# A Minibinder on the Open Strand of a PEGA Domain

The most distinctive residue of this site is a glutamate: an acid on a target strand, with greasy side chains close by. A binder here has to satisfy its charge and cover its oily neighbors at the same time. The target is a PEGA domain-containing protein known from a marine sediment metagenome, and the binder is a minibinder of 89 residues.

Every structure and every outcome below was computed, not measured; the effects are what a structure prediction model expects, and real binding may differ.

Target sequence: MPVTTTKIVPFLEKAELSVNTTPVKGDVAIDGKRWGKAPLLGQFAAGSYEISFGAVEGYDSPGPERVTLRAGVLIGVTAEYKGAEERRLRVRYA

Starting binder sequence: SKEEYKLKMKNLRKELSKKYGPRSERYLKRIEKSFAKTLPKKNYFEVPLPSSLENSPEDRKIFIEAVKEFEKLFAEIRREERREARRSQ

Predicted complex (target, then binder):
């Protein structure tokens, strides 16, 4: 006899998201809700999410990023803060 | 360059294979392939998770550690490519 079809639900499959920031550790929010300070690794329901980054004194924050998470896949995002030294270097070469 | 990028990823896989032993090789090849497909315009990568990790905390630890090493190399290469693009103008 089969186990009932209504009892077996493979809903424990989750997507994984890793977020890192360089060269400084920034606060990370997902869909506007604070997740924590990078580096972070966590499990999420599959779906589309907006990742945003908090301010760090002396740096320009990276812009928000949209990611689509899928069950059974690890997605990693690395976001770069640009400091005053990098701004000076860019101006020198622009 | 694209060929240098893929060679660096292959060399990292070989180095990590020595560290974690031959049982890690299938995981490392999966990670290498995923990063090789994610050429350097993007600030993200995607790696399929083997189902075998669900029942092996040791394998999961190795897998995640290896992904972090590949991510570090990926980020370094992206930074180099942006520097080179500026120089070529």
């Amino acid at each position: 006899m089969p186990v009932t079809t209504t009892k077996i639900v493979p809903f424990l499959e989750k997507a994984e998201l890793s977020v890192n920031t360089t060269p400084v550790k920034g606060d990370v929010a997902i869909d506007g809700k604070r997740w924590g300070k990078a580096p972070l690794l966590g499990q999420f329901a599959a779906g589309s999410y907006e990742i945003s980054f908090g301010a760090v004194e002396g740096y320009d924050s990276p812009g928000p990023e949209r990611v689509t998470l899928r069950a059974g896949v690890l997605i990693g995002v690395t976001a770069e803060y640009k400091g005053a030294e990098e701004r000076r270097l860019r101006v020198r070469y622009a | 360059s694209k060929e240098e990028y893929k060679l660096k990823m292959k060399n990292l896989r070989k180095e990590l294979s020595k560290k974690y032993g031959p049982r890690s090789e299938r995981y490392l090849k999966r990670i290498e392939k995923s990063f090789a497909k994610t050429l350097p315009k993007k600030n993200y990568f995607e790696v399929p998770l083997p189902s075998s990790l669900e029942n092996s905390p040791e394998d999961r630890k190795i897998f995640i550690e290896a992904v972090k090493e590949f991510e570090k190399l990926f980020a370094e290469i992206r930074r180099e490519e942006r520097r080179e693009a500026r120089r070529s103008q």

The glutamate is the target's E16. In the starting model, the binder's R60, on helix 3, formed a salt bridge with it, and the binder's L49 covered it along with the target's G72, V73 and L74. Binder strand 1 ran beside the target strand holding L74, G76 and T78, joined to it by backbone hydrogen bonds from N43, F45 and V47. Helix 3 lay across the neighboring surface, with I64 on the target's L41, V67 on L74 and E71 hydrogen-bonded to T78. Binder E46 paired with the target's R70. Each mutant below was compared with the parent, meaning the best design up to that point.

## K68→L

K68 sat on helix 3 of the binder and had no steady partner on the target. The change replaced its charged chain with a greasy one. The mutant was predicted to bind less well, so the parent stayed. L68 made only slight contact with the target's S18, while the binder's E71 shifted its attention to S18 and N20. A likely reason is that leucine gained little beside a polar serine.

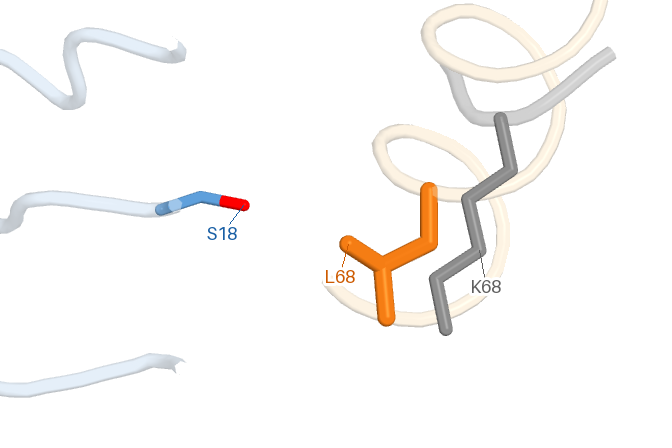
Close-up of K68→L, with the old side chain in gray, the new one in orange and the target's S18 in blue. Dashes in these pictures mark polar contacts in a single prediction; the description keeps to bonds found in a majority of the models.

## E71→Q

E71, further along helix 3, hydrogen-bonded to the target's T78. Glutamine keeps nearly the same size but drops the negative charge. This change was predicted to weaken binding, and the parent was kept. Q71 still reached T78 and added a hydrogen bond to the backbone of V77, so the contacts don't explain the loss.

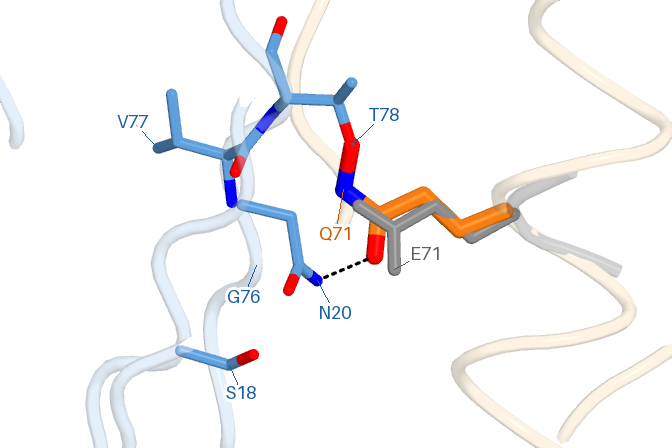
Close-up of E71→Q beside the target's S18, N20, G76, V77 and T78.

## P48→A/V67→T

Two changes came together. P48, at the end of binder strand 1, lightly met the target's G72 and V73; V67, on helix 3, rested against L74. Weaker binding was predicted for the pair, and the parent remained. A48 kept only a light contact with G72, T67 still lay against L74, and E71 picked up a hydrogen bond to N20. Both changes trimmed greasy surface, which may have cost some packing, but the trial cannot say which mattered.

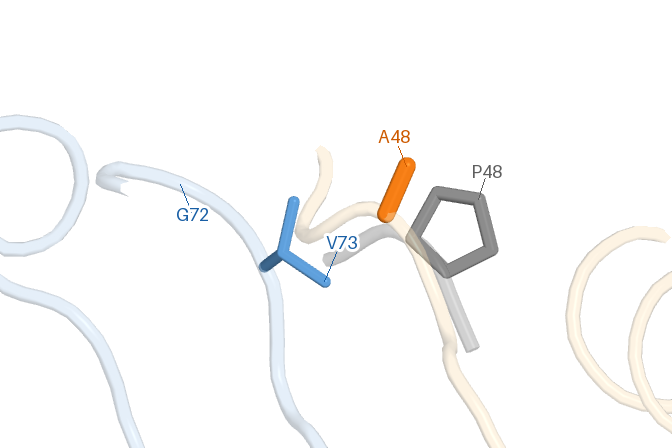
Close-up of P48→A beside the target's G72 and V73.

## L49→H

L49, in the loop after strand 1, covered the target's E16, G72, V73 and L74 and shared a backbone hydrogen bond with G72. Histidine brought a polar ring to this spot. The mutant was predicted to bind far more weakly and was dropped. H49 did hydrogen-bond to E16 and kept the backbone link, but it no longer covered V73 and L74. The likely reason is that a polar ring was a poor substitute for leucine against those two greasy residues.

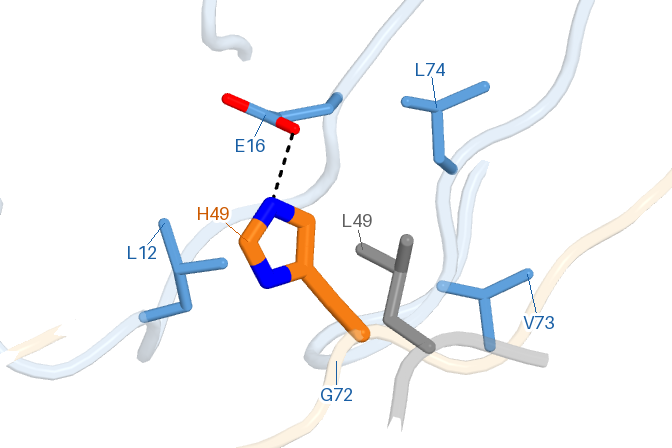
Close-up of L49→H beside the target's L12, E16, G72, V73 and L74.

## E71→M

The next change returned to E71 and its hydrogen bond to T78, this time with methionine, which is flexible and greasy. A large loss of binding was predicted, and the parent stayed in place. The model could not settle on how this mutant would dock, so no new contacts can be read. Methionine's side chain cannot make a strong hydrogen bond to T78, which may be part of the cause.

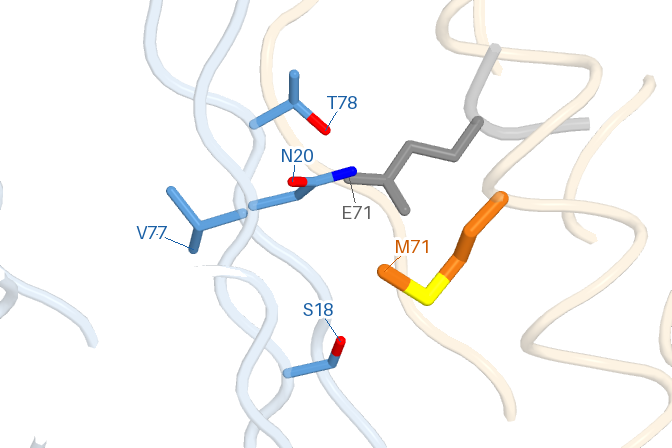
Close-up of E71→M beside the target's S18, N20, V77 and T78.

## L49→P

Here L49, with its greasy cover over V73 and L74 and its backbone bond to G72, gave way to proline. Binding was predicted to be much weaker, and the parent was retained. No reliable docked arrangement emerged. Proline has no backbone NH to offer and is a smaller greasy group, so either property could have hurt.

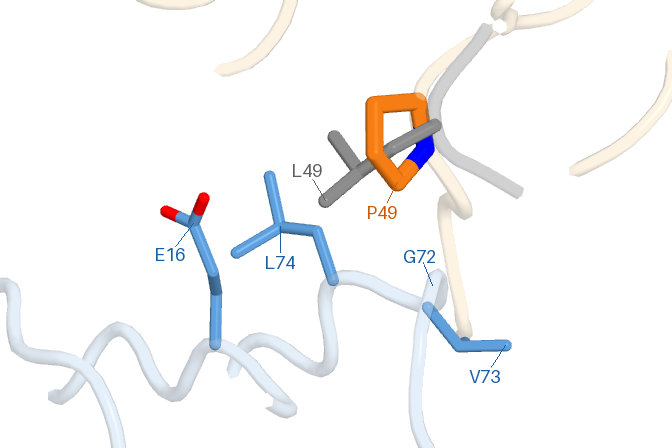
Close-up of L49→P, laid onto the earlier design's pose, beside the target's E16, G72, V73 and L74.

## R60→A

R60, on helix 3, held the salt bridge to the target's E16. Alanine removed both the charge and the reach. The mutant was predicted to bind less well than the parent, which was kept. A60 settled against the target's I8, and L49 gained contact with F11. Those greasy contacts apparently did not make up for leaving E16 without its charged partner.

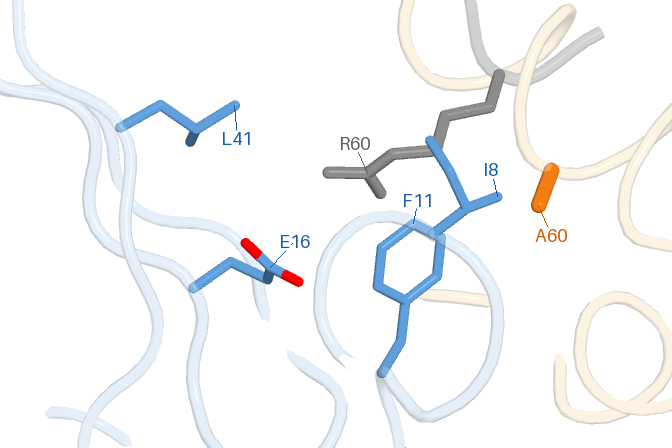
Close-up of R60→A beside the target's I8, F11, E16 and L41.

## V47→A/L49→D

V47, on strand 1, shared backbone hydrogen bonds with the target's L74, and L49 covered E16, G72, V73 and L74. One change shortened a greasy chain; the other put an acid where a greasy chain had been. Together they were predicted to weaken binding severely, and the parent stood. The model again gave no dependable pose. An acid near E16 would be expected to meet repulsion, though the separate shares of the two changes remain unknown.

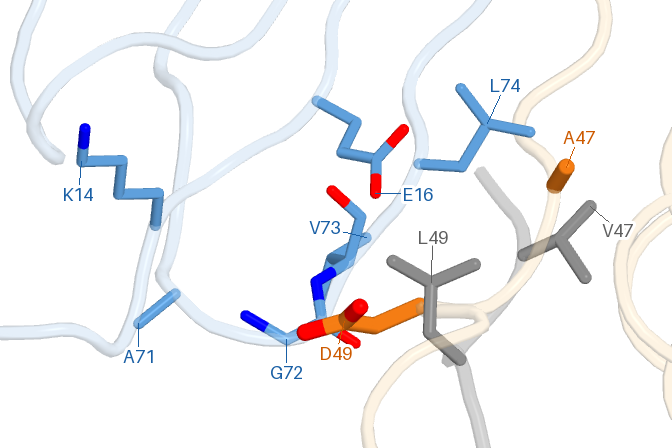
Close-up of V47→A/L49→D, laid onto the earlier design's pose, beside the target's K14, E16, A71, G72, V73 and L74.

## Y44→S/L49→M

Y44, on strand 1, leaned on the target's V77, while L49 held its usual place over E16, G72, V73 and L74. Serine is small and polar; methionine is greasy and flexible. Predicted binding was essentially unchanged, and the parent was not replaced. S44 still met V77, and M49 kept every contact of the leucine, including the backbone bond to G72. Keeping a greasy chain at 49 probably helped the mutant hold level.

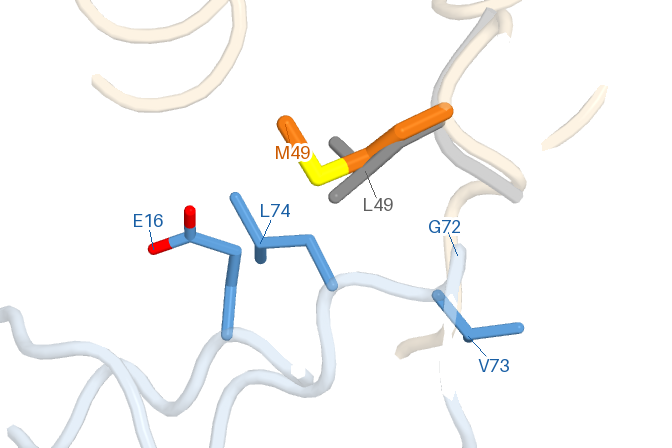
Close-up of L49→M beside the target's E16, G72, V73 and L74.

## N43→H

N43, in the loop before strand 1, hydrogen-bonded to the target's E65 and paired with T78 through the backbone. Histidine is also polar but carries a ring. The model expected no real difference in binding, so the parent carried on. H43 kept both bonds and added some surface contact with E65. Since asparagine already satisfied that acid, the ring perhaps had little left to add.

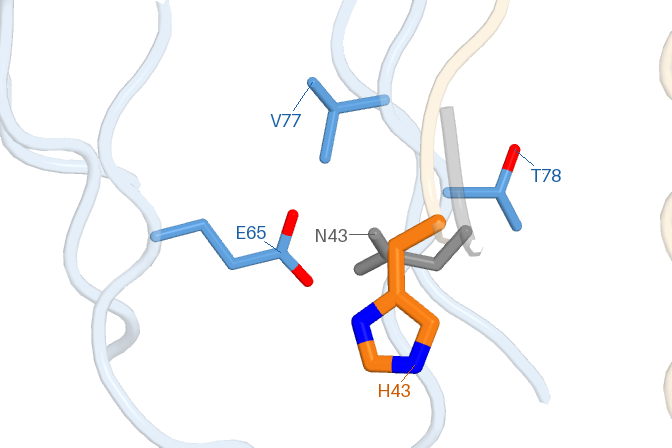
Close-up of N43→H beside the target's E65, V77 and T78.

## E71→H

The parent still had E71 hydrogen-bonded to T78. This change gave the position a ring that can both hydrogen-bond and cover a surface. The mutant was predicted to bind far more strongly and became the new parent. H71 hydrogen-bonded to S18, T78 and the backbone of V77, and lay against S18, V19, N20 and G76. Around it, binder K68 reached L41, R78 paired with E80 and R79 met P23, while Y44 let go of V77. The likely reason is that histidine joined polarity to a broad flat face, a combination neither glutamine nor methionine offers.

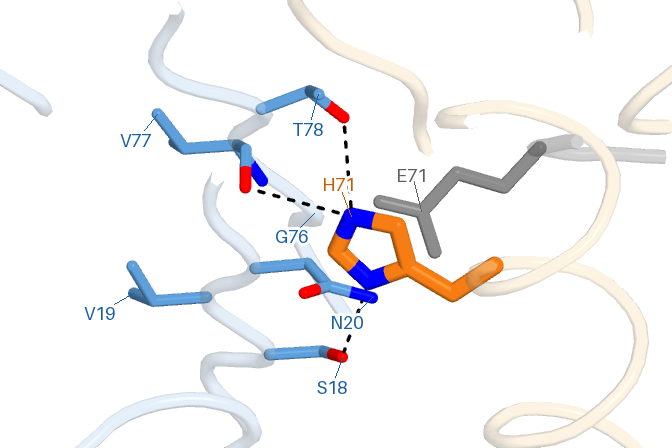
Close-up of E71→H beside the target's S18, V19, N20, G76, V77 and T78.

## F45→L/I64→P

In the new parent, F45 on strand 1 covered the target's L74 and G76 and shared backbone hydrogen bonds with G76, while I64 on helix 3 rested on L41. Leucine is a smaller greasy group, and proline tends to disrupt a helix. Together the changes were predicted to weaken binding greatly, and the parent held. The binder shifted in its pose. L45 kept G76 but lost L74, P64 still met L41, and the links from N43 to E65 and from R60 to E16 were gone. New contacts from V47 to L74 and A75 to T78 did not offset this. A disturbed helix could account for the shift, but the two changes were never separated.

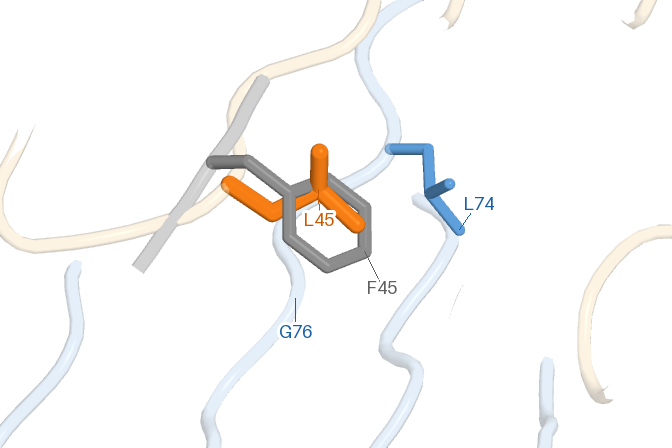
Close-up of F45→L beside the target's L74 and G76.

## F63→W/K72→Q

F63, on helix 3, had no steady contact with the target, and K72, on the same helix, only brushed N20. The changes brought a larger ring that can hydrogen-bond, and a neutral polar chain in place of a charged one. The pair was predicted to strengthen binding, and the mutant became the parent. W63 hydrogen-bonded to E16 and covered L74; Q72 hydrogen-bonded to N20 and K25. V67 gained L41, although I64 and K68 eased off it. Both new side chains found partners, which probably helped, but the gain cannot be divided between them.

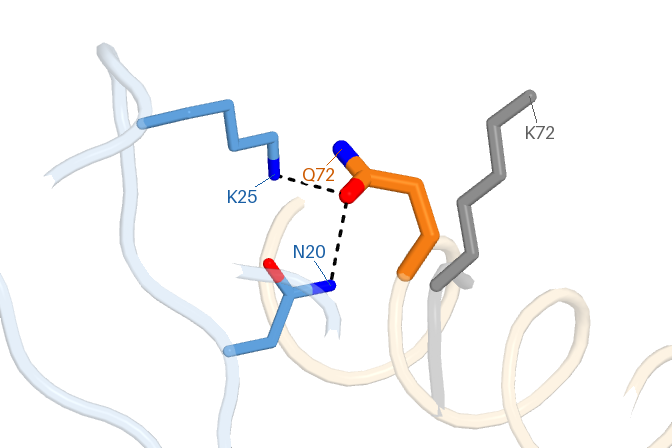
Close-up of K72→Q beside the target's N20 and K25.

## I64→R

I64 now made only faint contact with the target's L41. The change set a long, positive side chain there. Binding was predicted to weaken, so the parent was left as it was. R64 lay along L41, and binder L49, L53 and R60 moved onto F11, but F45 lost L74, E46 lost V73 and K68 lost L40. Placing a charge beside greasy L41 was probably unfavorable.

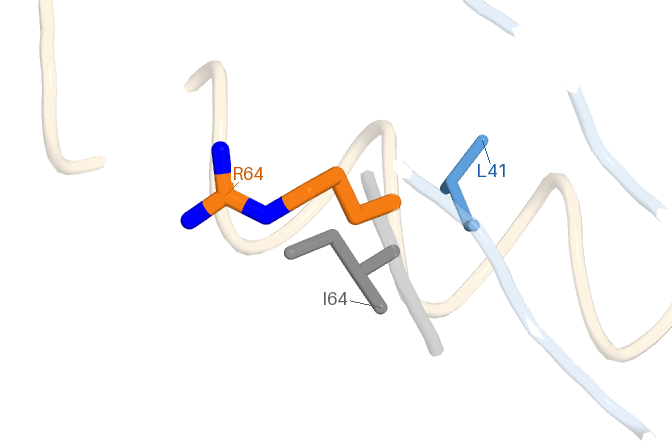
Close-up of I64→R beside the target's L41.

## E54→R

E54 lay in a binder loop without a steady target contact, and the change reversed its charge. No meaningful shift in binding was predicted, and the parent went forward. R54 only grazed the target's F11 and L12, while binder R82 came near the target's K82, two positive charges together. With so little contact before or after, a small effect is unsurprising.

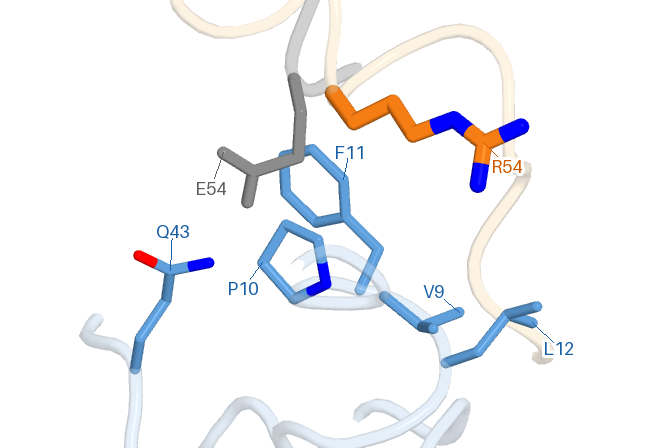
Close-up of E54→R beside the target's V9, P10, F11, L12 and Q43.

## L49→I

L49 still covered E16, G72, V73 and L74. Isoleucine is just as greasy but branches closer to the backbone. The mutant was predicted to bind about as well as the parent, which was kept. I49 held all the same contacts, including the backbone bond to G72, and I64 moved back onto L41. The similar size and greasiness of the two side chains likely explain the tie.

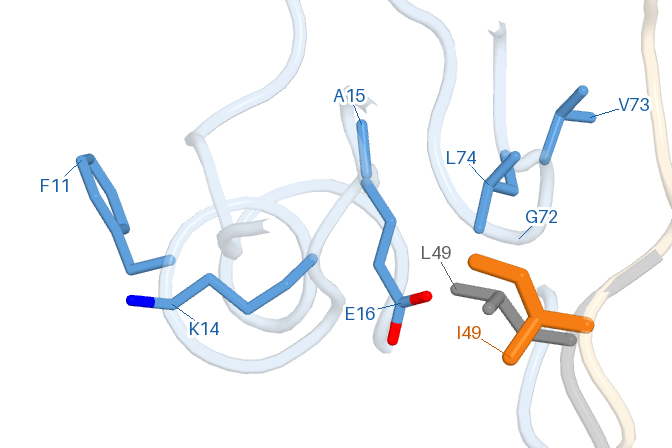
Close-up of L49→I beside the target's F11, K14, A15, E16, G72, V73 and L74.

## S51→A/I64→R

S51, in a loop, had no steady contact with the target, and I64 touched L41 faintly. Here the arginine at 64 came with a small greasy residue at 51. The pair was predicted to weaken binding, and the parent was unchanged. A51 brushed L12 and R64 covered L41, but F45 and W63 both lost L74, and E46 lost V73. I64→R had already weakened predicted binding alone, so it may account for this result; the share of S51→A is unknown.

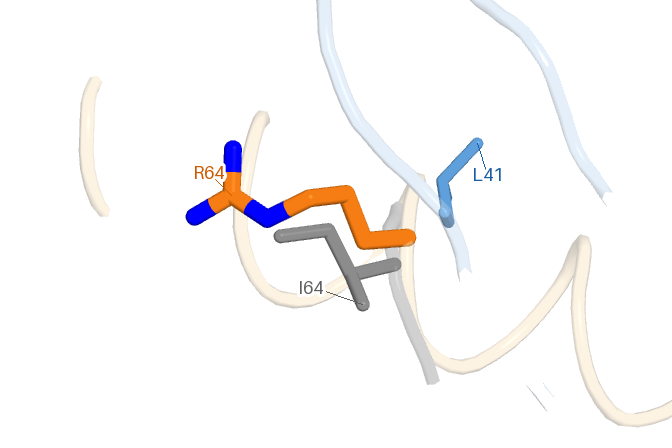
Close-up of I64→R, from the mutant that also carries S51→A, beside the target's L41.

## Y44→S

In this parent, Y44 hydrogen-bonded to the target's E65 and leaned on V77. Serine gave up the ring and most of the reach. Even so, predicted binding stayed about level, and the parent was retained. S44 only grazed G76, and N43 lost its bond to E65 while its backbone gained one to T78. The contacts lost would suggest a penalty, and the model does not show why none appeared.

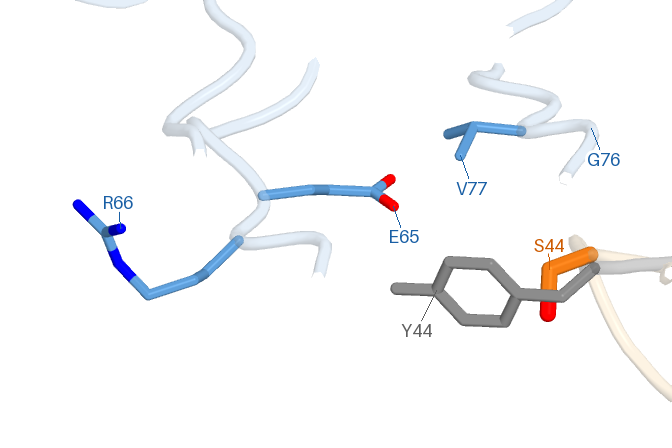
Close-up of Y44→S beside the target's E65, R66, G76 and V77.

## The best design

The best design carried E71→H and F63→W/K72→Q, and was predicted to bind far more strongly than the start, with a confidently modeled interface.

Final binder sequence: SKEEYKLKMKNLRKELSKKYGPRSERYLKRIEKSFAKTLPKKNYFEVPLPSSLENSPEDRKIWIEAVKEFHQLFAEIRREERREARRSQ

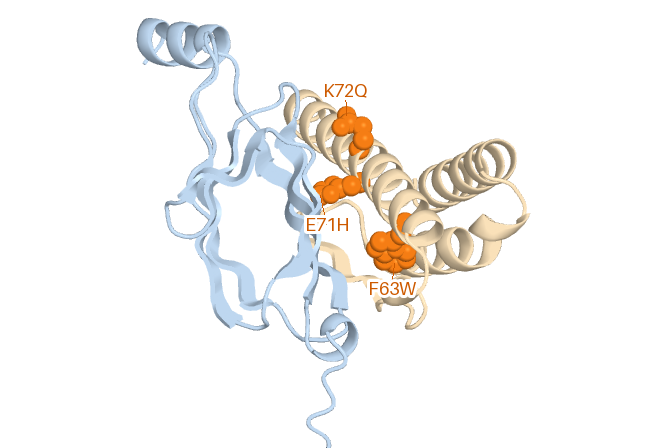
The whole final complex, with the target in pale blue, the binder in pale orange and the side chains that differ from the start as orange spheres.

## What this target wants from a binder

The predictions favor a binder strand laid along the target's L74 to T78, with helix 3 over the surface beside it. Position 71 matters most: histidine, polar and ringed, suited the pocket of S18, N20, V77 and T78, while glutamine fell short and methionine failed badly.

Position 49 favors a greasy, flexible or branched chain over V73 and L74. Leucine and isoleucine served equally, and methionine held level alongside Y44→S. Histidine and proline were costly there, and aspartate was too, though it came with V47→A.

For E16, the predictions favor keeping arginine at 60. Tryptophan at 63 and glutamine at 72 also look useful, but only as a pair. At 64, arginine is best avoided and isoleucine kept; proline there was tested only beside F45→L, so its own cost is uncertain. Lysine was better than leucine at 68. Trimming 48 and 67 together also cost binding, with the blame unassigned.

Positions 43, 44 and 54 tolerated the changes tried, which makes them reasonable places to vary when other needs arise.